# Reading a strand-and-loop site on the ferric uptake regulator

A histidine in a strand is the landmark of this site. It belongs to the ferric uptake regulation protein from Bacteroidales, one of a family of iron-responsive gene regulators. The binder is a minibinder of 83 residues.

Target sequence: MNHARQYLIDNGIKPSVQRIAIMKYLFEHRTHPTVDDIFHDLHDAIPTLSRTTVYNTLKLFAEKGAILSLTIDEKKVRFDGYKQRHAHFRCLECDEVFDISLDRDVEFPQEDGLRGFKAVETHVYHRGYCAECAKKKNFNNN

Starting binder sequence: REFVFFADFSDLARQLPDAVDITTEIRQRLLAPDGSLRPAILVFDFTPDGVTARFTLDDRDLVAVATMLPGGRVEVRVLRRRR

Backbone model:
Amino acid sequence: MNHARQYLIDNGIKPSVQRIAIMKYLFEHRTHPTVDDIFHDLHDAIPTLSRTTVYNTLKLFAEKGAILSLTIDEKKVRFDGYKQRHAHFRCLECDEVFDISLDRDVEFPQEDGLRGFKAVETHVYHRGYCAECAKKKNFNNN
Amino acid sequence: REFVFFADFSDLARQLPDAVDITTEIRQRLLAPDGSLRPAILVFDFTPDGVTARFTLDDRDLVAVATMLPGGRVEVRVLRRRR
């Protein structure tokens, strides 16, 4: 059984060769790719795949809740094929993005000051310097 | 008049214990009682001197005071200005 095919069906997305390939790419690569990353990496295997098709496919996947779109990079949207609850950390020196698993929900004001409001989408982005880059730069972490 | 909530950063502290000068942005889309979606943004800056917080609701900046608590939690006190 093709896990990517079934996953698309489970998320209400009609499978196609290109949709399956893009979803499979996201499962196989935890690199938080951009549209351009996916397009360039898949182009040799699917020469008819356009950048526009990749963008529209990722937009559809995100709209259906099958993937996450990440705005941690100010200029480019990145994508994550895993929708389990987690946050992301970007090192401002080496530009690497780390996954941070969340054991519990992030508390956020839901009552009294936000009477009747309900959070329907939550993104948690961390930015700073990872341990390796902090050591190289002699950053004071005390 | 104020309200208080908590943000838990123990997962970050456990998984990247030596990361420094962290800014954390929590973005939410809130479903209001009238059915509209309103943006909420909470920003924490962690420095050696402590933590500060900024809270924006529906594009309005609110006064927020953050206090580090044991175990990687942060208490945020938000002062209401206007709805």

The histidine is H126 of the target. In the starting model, binder residues F9, L12 and T24 all rest against it. Binder strand 2 runs alongside the target strand from K118 to Y129, pairing backbone to backbone, while binder strand 1 and helix 1 face the target's loop from L102 to G116.

Nothing here was measured: the structures are computed, and so are the outcomes, which come from a model's scoring of the interface. Each trial is compared with the reference, the best design so far.

## 1. Strand 2 and strand 3

Problem: Binder residue I26 sits in strand 2 and L42 in strand 3. What follows from I to D at position 26 with L to I at position 42?

Solution: The variant is predicted to bind far more weakly, so the reference stays. I26 had nestled against target residues V106 and V124, while L42 had no lasting contact. The model cannot place the variant reliably, which leaves no new contacts to read. A likely reason is that a charged D suits two valines poorly.

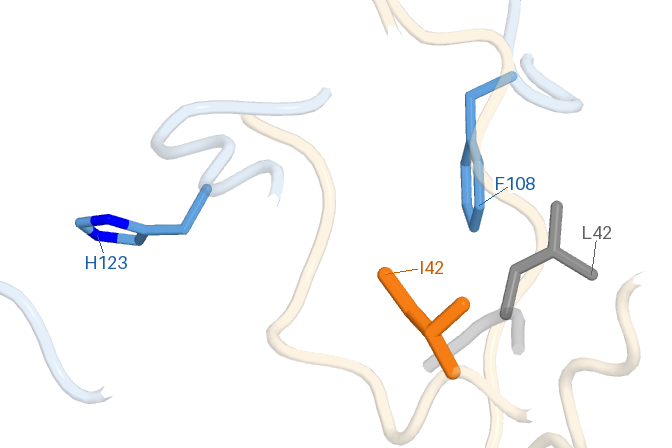
Close-up of L to I at position 42, laid onto the earlier pose, with the old side chain gray, the new one orange and target residues F108 and H123 blue. The close-ups each come from a single predicted structure, whose polar contacts are dashed; the text goes by what most predictions agree on, which may be fewer bonds.

## 2. A loop, strand 2 and the tail

Problem: Four substitutions arrive together: L to V at position 16 in a loop, L to F at 30 and A to V at 32 in strand 2, and R to E at 83 at the chain's end. Do they matter?

Solution: Binding is predicted to be about the same, and the reference stands. V16 keeps target residues F89 and I100 but loses F98. F30 holds F117 and swaps A119 for L114, V32 stays on F117, and position 83 touches nothing either way. The three contacting residues remain nonpolar, which probably explains the small effect.

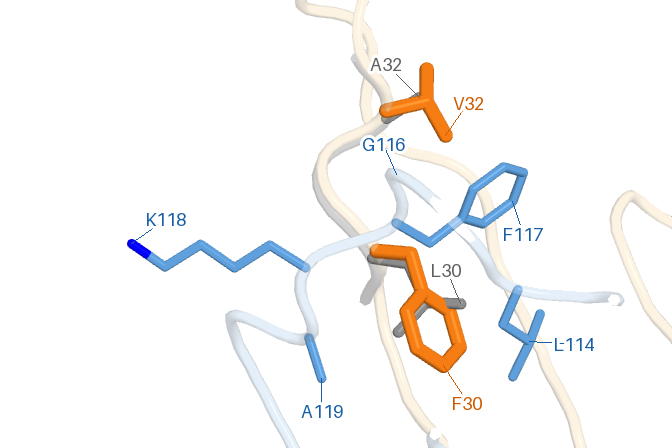
Close-up of L to F at position 30 and A to V at position 32, with target residues L114, G116, F117, K118 and A119.

## 3. Polar groups in strand 1

Problem: In strand 1, F becomes Y at position 3 and R at position 5. L to I at 42 and R to K at 83 come along. Can this edge turn polar?

Solution: The score barely separates this variant from the reference, which is kept. F3 and F5 had both leaned on the target's P109. Y3 now meets Q110 and D112, and R5 meets Q110; positions 42 and 83 lack steady contacts before and after. Polar side chains finding polar neighbors may offset the loss of P109.

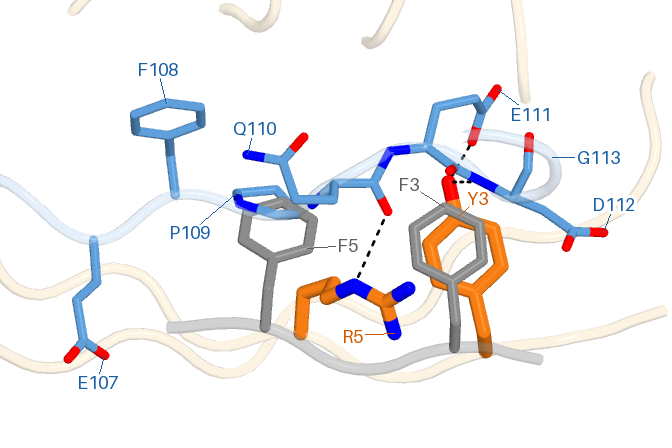
Close-up of F to Y at position 3 and F to R at position 5, with target residues E107 to G113.

## 4. A longer acid in helix 1

Problem: D to E at position 11 lengthens an acid in helix 1, and L to F at position 37 enlarges a side chain in strand 3. What changes?

Solution: Predicted binding is essentially level, so the reference remains. D11 had touched S101, L102 and D103, with a side-chain hydrogen bond to the backbone of D103. E11 loses that bond and L102, and still sits near D103, an acid like itself. F37 gains a firm contact with V120, but binder R14 loses its salt bridge with D103. These gains and losses may cancel.

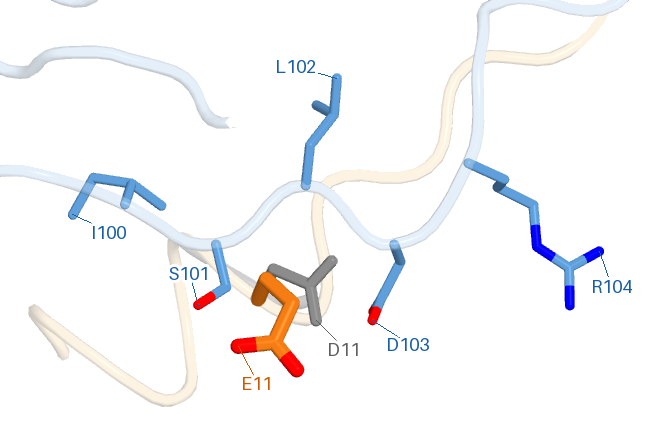
Close-up of D to E at position 11, with target residues I100, S101, L102, D103 and R104.

## 5. Beside the histidine

Problem: L to V at position 16 returns, now with D to L at position 21 in strand 2. Does the new pairing alter the result?

Solution: This variant is superior by the score and becomes the reference, carrying V16 and L21 forward. L21 leaves Y129 for H126, and V16 keeps only F98. Nearby, L12 reaches F89, and I22 gains L92 and a backbone pairing with R127. Nonpolar L may suit the ring of H126 better than charged D. Trial 2 makes V16 a less obvious source of the gain, but does not isolate it.

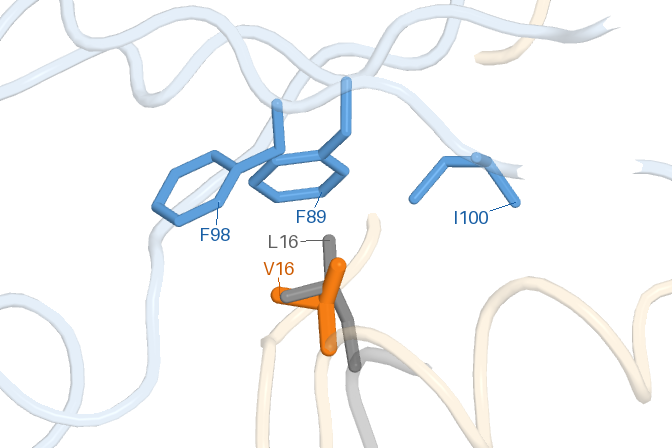
Close-up of L to V at position 16, with target residues F89, F98 and I100.

## 6. Two isoleucines in strand 2

Problem: Strand 2 takes I to N at position 22 and I to F at position 26. Is either isoleucine essential?

Solution: Neither appears so here: predicted binding is about equal and the reference holds. N22 keeps its backbone bond with R127 and its contacts with G128 and Y129, losing only L92. F26 retains V106 and V124 and adds F108. Elsewhere, D8 loses its salt bridge with R104. At position 26, one nonpolar side chain has replaced another, which likely helps.

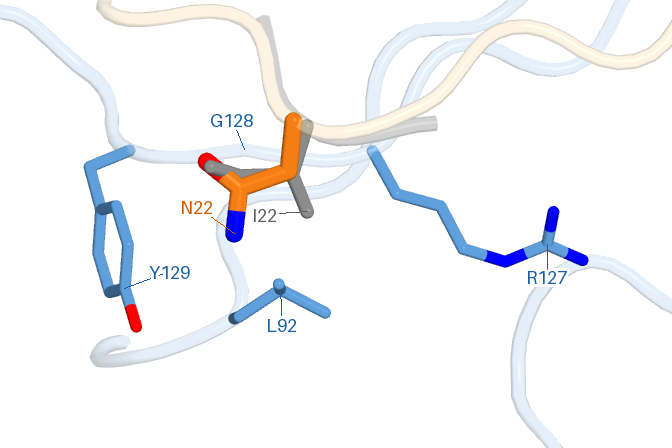
Close-up of I to N at position 22, with target residues L92, R127, G128 and Y129.

## 7. An aromatic at position 21

Problem: E to M at position 2, in the leading loop, joins L to F at position 21. Would a ring serve better than leucine?

Solution: No real difference is predicted, and the reference is retained. Position 2 makes no lasting contact in either form. F21 moves from H126 to F89, while D8 loses its salt bridge with R104 and D11 its hydrogen bond to the D103 backbone. Both L and F are nonpolar, so either may be acceptable here.

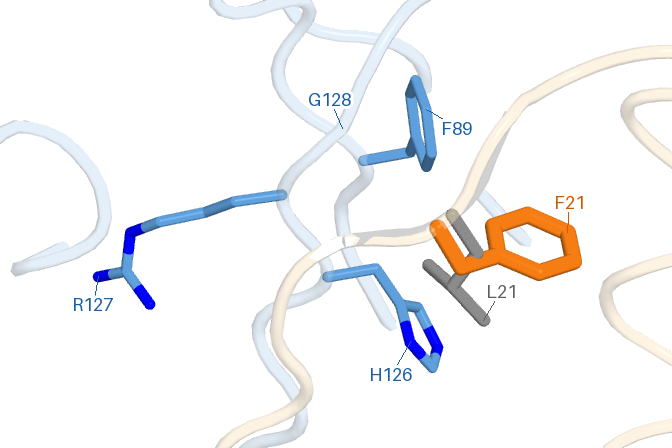
Close-up of L to F at position 21, with target residues F89, H126, R127 and G128.

## 8. Four scattered positions

Problem: E to K at position 2, F to V at 6 in strand 1, Q to E at 15 in helix 1 and L to K at 31 in strand 2 are made together. What is the net effect?

Solution: The result is a near tie, so the reference does not change. V6 gives up a glancing touch on V106 and E107. E15 keeps I100 but loses S101 and the hydrogen bond to its backbone, which R14 now supplies. K31 preserves the backbone pairing with K118, and position 2 stays free. That pairing does not rely on the side chain, a probable reason K is tolerated.

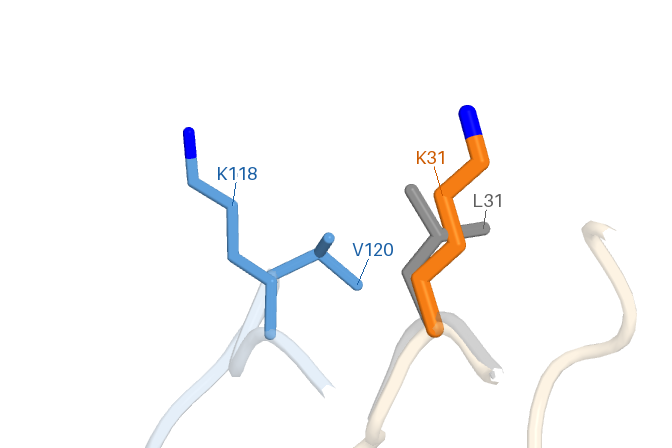
Close-up of L to K at position 31, with target residues K118 and V120.

## 9. Losing an acid

Problem: The substitutions are F to L at position 3 in strand 1, D to H at 11 in helix 1, A to P at 40 in strand 3 and F to K at 55 in strand 4. How does the variant compare?

Solution: It is predicted to bind more weakly, and the reference stays. L3 trades P109 and G113 for E111. H11 keeps D103 but loses L102 and the hydrogen bond to the D103 backbone. Positions 40 and 55 have no steady contacts in either model. Proline lacks a backbone NH, so P40 may disturb strand 3, but the four changes cannot be separated.

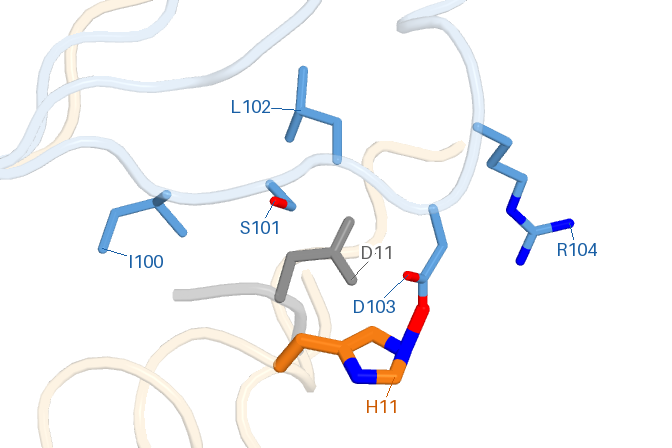
Close-up of D to H at position 11, with target residues I100 to R104.

## 10. Tryptophans at the edge

Problem: D to W at position 8 in strand 1 meets three changes in strand 2: I to W at 22, T to A at 23 and Q to L at 28. Can bulk replace polarity?

Solution: By the score the two designs are about equal, and the reference is kept. W8 loses the salt bridge with R104 but packs there and on E107, bonding to E107 and to the backbone of D105. W22 and A23 keep their backbone bonds with R127. L28 loses its hydrogen bond to T122, and E25 its salt bridge with R127. The new contacts of W8 may compensate.

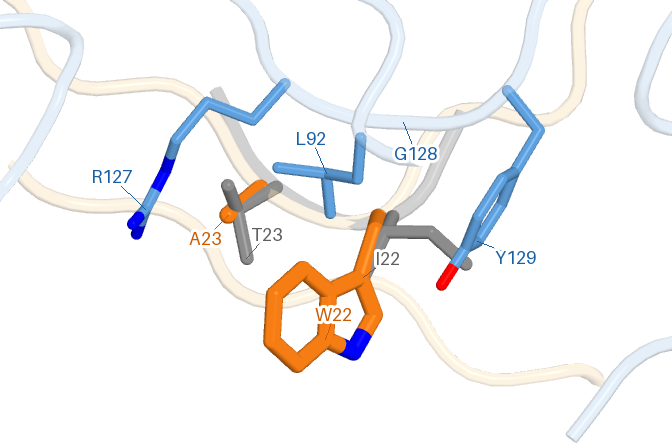
Close-up of I to W at position 22 and T to A at position 23, with target residues L92, R127, G128 and Y129.

## 11. A charge in the paired strand

Problem: F to M at position 5 in strand 1 is combined with T to E at position 23 in strand 2. Does the interface accept both?

Solution: Binding is predicted to be far weaker, leaving the reference in place. F5 had touched F108 and P109, and T23 had paired with R127 through its backbone. The model finds no dependable placement for the variant, so the contacts cannot explain the drop. The added charge and size of E are one suspect, since A at 23 was tolerated in trial 10.

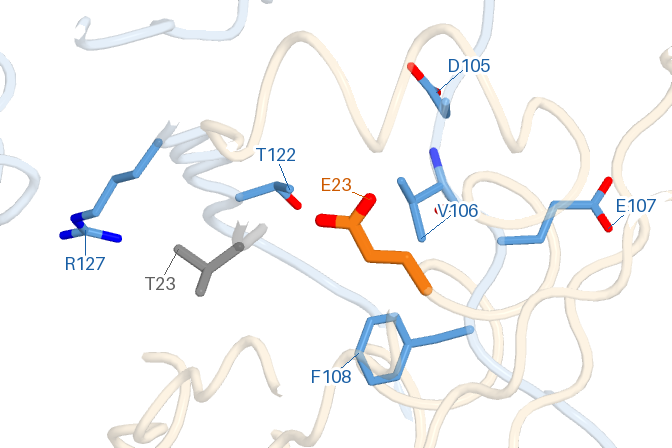
Close-up of T to E at position 23, laid onto the earlier pose, with target residues D105, V106, E107, F108, T122 and R127.

## 12. Giving up a salt bridge

Problem: F to N at position 5, E to M at 25, A to V at 32 and L to I at 57 span strands 1, 2 and 4. What is the sum?

Solution: There is no clear predicted change, and the reference stands. N5 keeps F108 and P109 and adds a side-chain hydrogen bond to the F108 backbone. M25 loses the salt bridge with R127 but keeps its backbone bond with Y125 and packs there too. V32 stays on F117, while I57 settles on L114 and F117. The added contacts may make up for the lost charge pair.

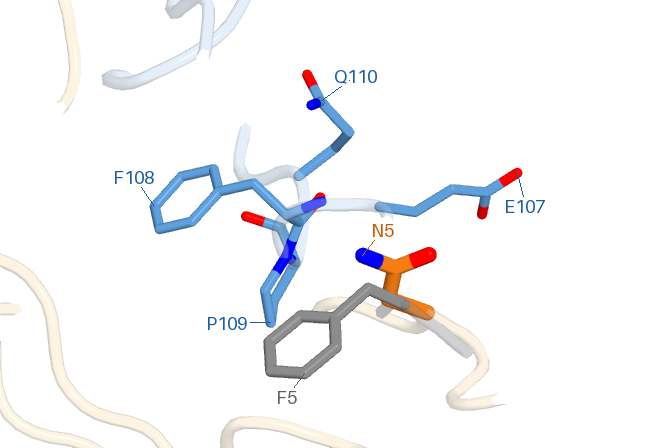
Close-up of F to N at position 5, with target residues E107, F108, P109 and Q110.

## 13. A small residue on the loop

Problem: F to S at position 3 and F to H at 6 alter strand 1, L to E at 37 alters strand 3, and V to I at 78 alters strand 6. What happens?

Solution: The variant is predicted to bind more tightly and becomes the reference, with S3, H6, E37 and I78 carried forward. S3 leaves P109 and G113, touches E111 and forms a side-chain hydrogen bond to the backbone of Q110. H6 gains a hydrogen bond to E107 through its own backbone. I78 reaches P109; E37 touches nothing steadily. Small, polar S plausibly suits this polar stretch, but the gain belongs to the group.

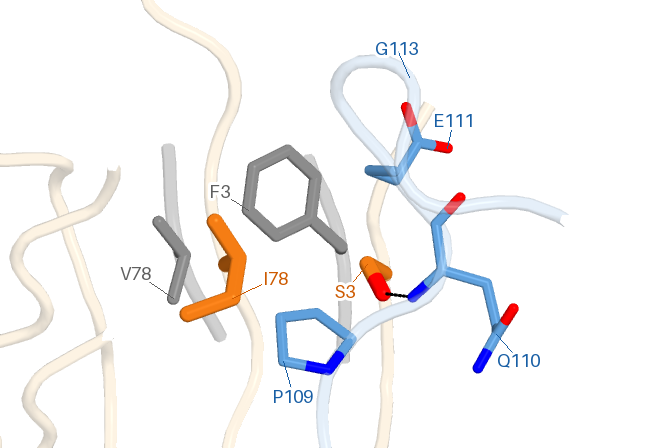
Close-up of F to S at position 3 and V to I at position 78, with target residues P109, Q110, E111 and G113.

## 14. Proline in helix 1

Problem: F to V at position 5 trims strand 1, and L to P at position 12 enters helix 1. Which contacts survive?

Solution: The variant is far inferior by the score, so the reference remains. V5 holds F108 but loses E107 and P109. P12 holds H126 but loses F89 and I100. F9 also leaves H126, and H6 loses its bond to E107. Proline fits poorly within helices, a likely cause, though V5 changed as well.

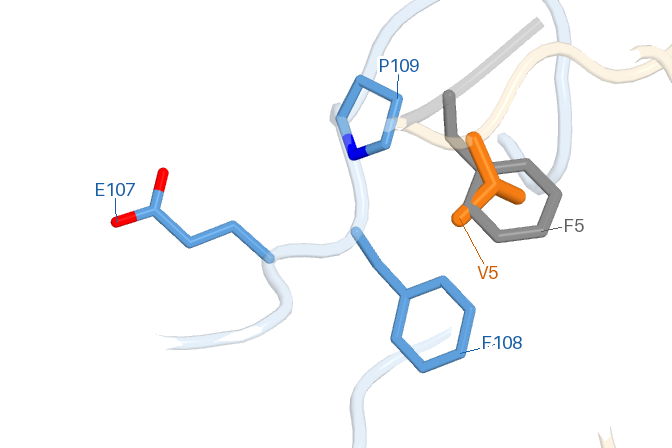
Close-up of F to V at position 5, with the old binder laid onto the new pose and target residues E107, F108 and P109.

## 15. Acids in strand 2

Problem: H to R at position 6 in strand 1 accompanies L to E at 21, I to D at 22 and R to T at 27 in strand 2. Does the strand take them?

Solution: Predicted binding is impaired, and the reference is unchanged. E21 forms a hydrogen bond to H126, and D22 and T27 keep their backbone bonds with R127 and H123. D22 trades G128 and Y129 for L92, R6 only grazes E107, and F5 loses E107 and F108. Two acids replacing nonpolar residues may be costly; uncharged N at 22 had been tolerated.

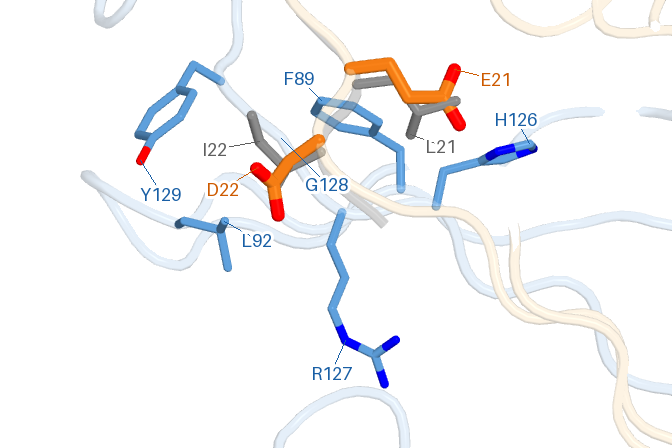
Close-up of I to D at position 22 and L to E at position 21, with target residues F89, L92 and H126 to Y129.

## 16. Reversing a charge

Problem: In strand 2, E to K at position 25 reverses a charge and I to V at position 26 trims a side chain. How much does this matter?

Solution: A great deal: the variant is predicted to bind far more weakly, and the reference holds. K25 keeps its backbone bond with Y125 but loses the salt bridge with R127. V26 touches F108 and V124 but no longer V106. Placing K near R127, where both are positive, is a plausible reason; neutral M at 25 had been tolerated.

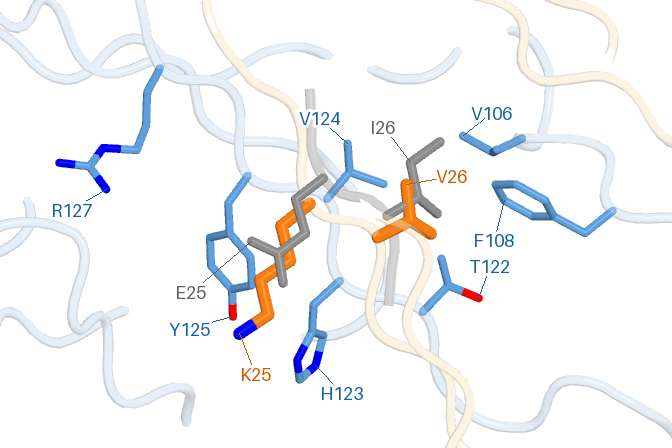
Close-up of I to V at position 26 and E to K at position 25, with target residues V106, F108 and T122 to R127 among those drawn.

## 17. Lysine among valines

Problem: Strand 2 receives I to K at position 26 and R to Y at position 29. Can its pairing hold the binder in place?

Solution: Binding is predicted to be far weaker, and the reference stays. K26 touches F108, T122 and V124 but loses V106. Y29 keeps its backbone bonds with V120 and E121, yet the salt bridge with E121 is gone. The whole binder shifts, and D8 loses its salt bridge with R104. Charged K probably fits the valines poorly, but losing R29 may contribute.

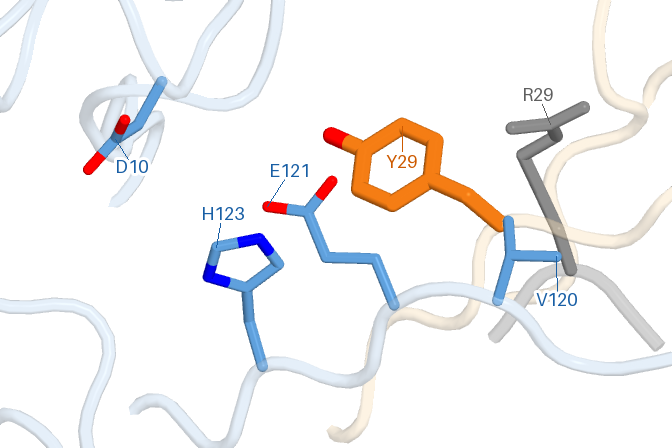
Close-up of R to Y at position 29, with target residues D10, V120, E121 and H123.

## 18. Three tyrosines and a lysine

Problem: F to Y at position 9, Q to Y at 28, R to K at 29 and R to Y at 38 affect a loop and strands 2 and 3. Is the exchange favorable?

Solution: It is inferior by the score, so the reference is kept. Y9 stays on H126, and K29 retains every contact of R29, including the salt bridge with E121. Y28 gains E107, F108 and P109 but loses its hydrogen bond to T122. Y38 stays on F117 without the side-chain hydrogen bond to the D112 backbone. Losing these polar bonds may outweigh the added contacts.

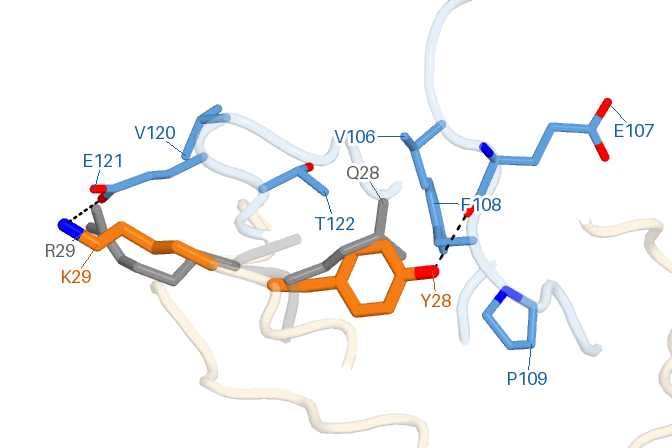
Close-up of Q to Y at position 28 and R to K at position 29, with target residues V106 to P109 and V120 to T122.

## The best design

The variant from trial 13 finishes as the best, and is predicted to bind far more tightly than the starting design.

Final binder sequence: RESVFHADFSDLARQVPDAVLITTEIRQRLLAPDGSERPAILVFDFTPDGVTARFTLDDRDLVAVATMLPGGRVEVRILRRRR

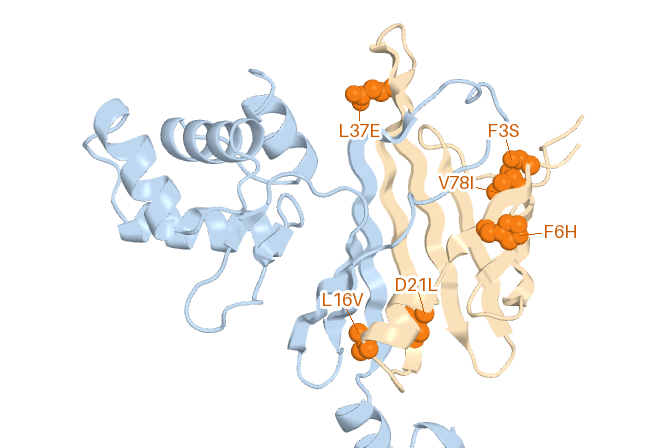
The whole final complex, with the target pale blue, the binder pale orange and the side chains that differ from the start shown as orange spheres.

## What this target wants from a binder

The predictions favor a binder strand paired with the target from K118 to Y129, as strand 2 is here. Position 26 faces V106 and V124 and wants a sizeable nonpolar residue: I and F hold up, while variants with D, K or the smaller V fall far behind, the last two with a partner change. Position 21, near H126, seems to favor L or F over an acid. At position 25, E pairs with R127 and M is tolerated; K is best avoided. R29, opposite E121, is worth keeping, though no trial isolates it.

In helix 1, nonpolar L12 bridges F89, I100 and H126, and proline is a poor choice there. An acid at position 11 looks safer than H, on grouped evidence. R14 and D8 offer charges opposite to D103 and R104, although W at position 8 was tolerated.

Along the loop from E107 to G113, strand 1 is more permissive. Position 3 can be small and polar, as S is in the best design, and position 5 accepts F, R or N. Most trials combined several substitutions, so these are leanings to test one at a time, and whether any of these designs binds remains unknown.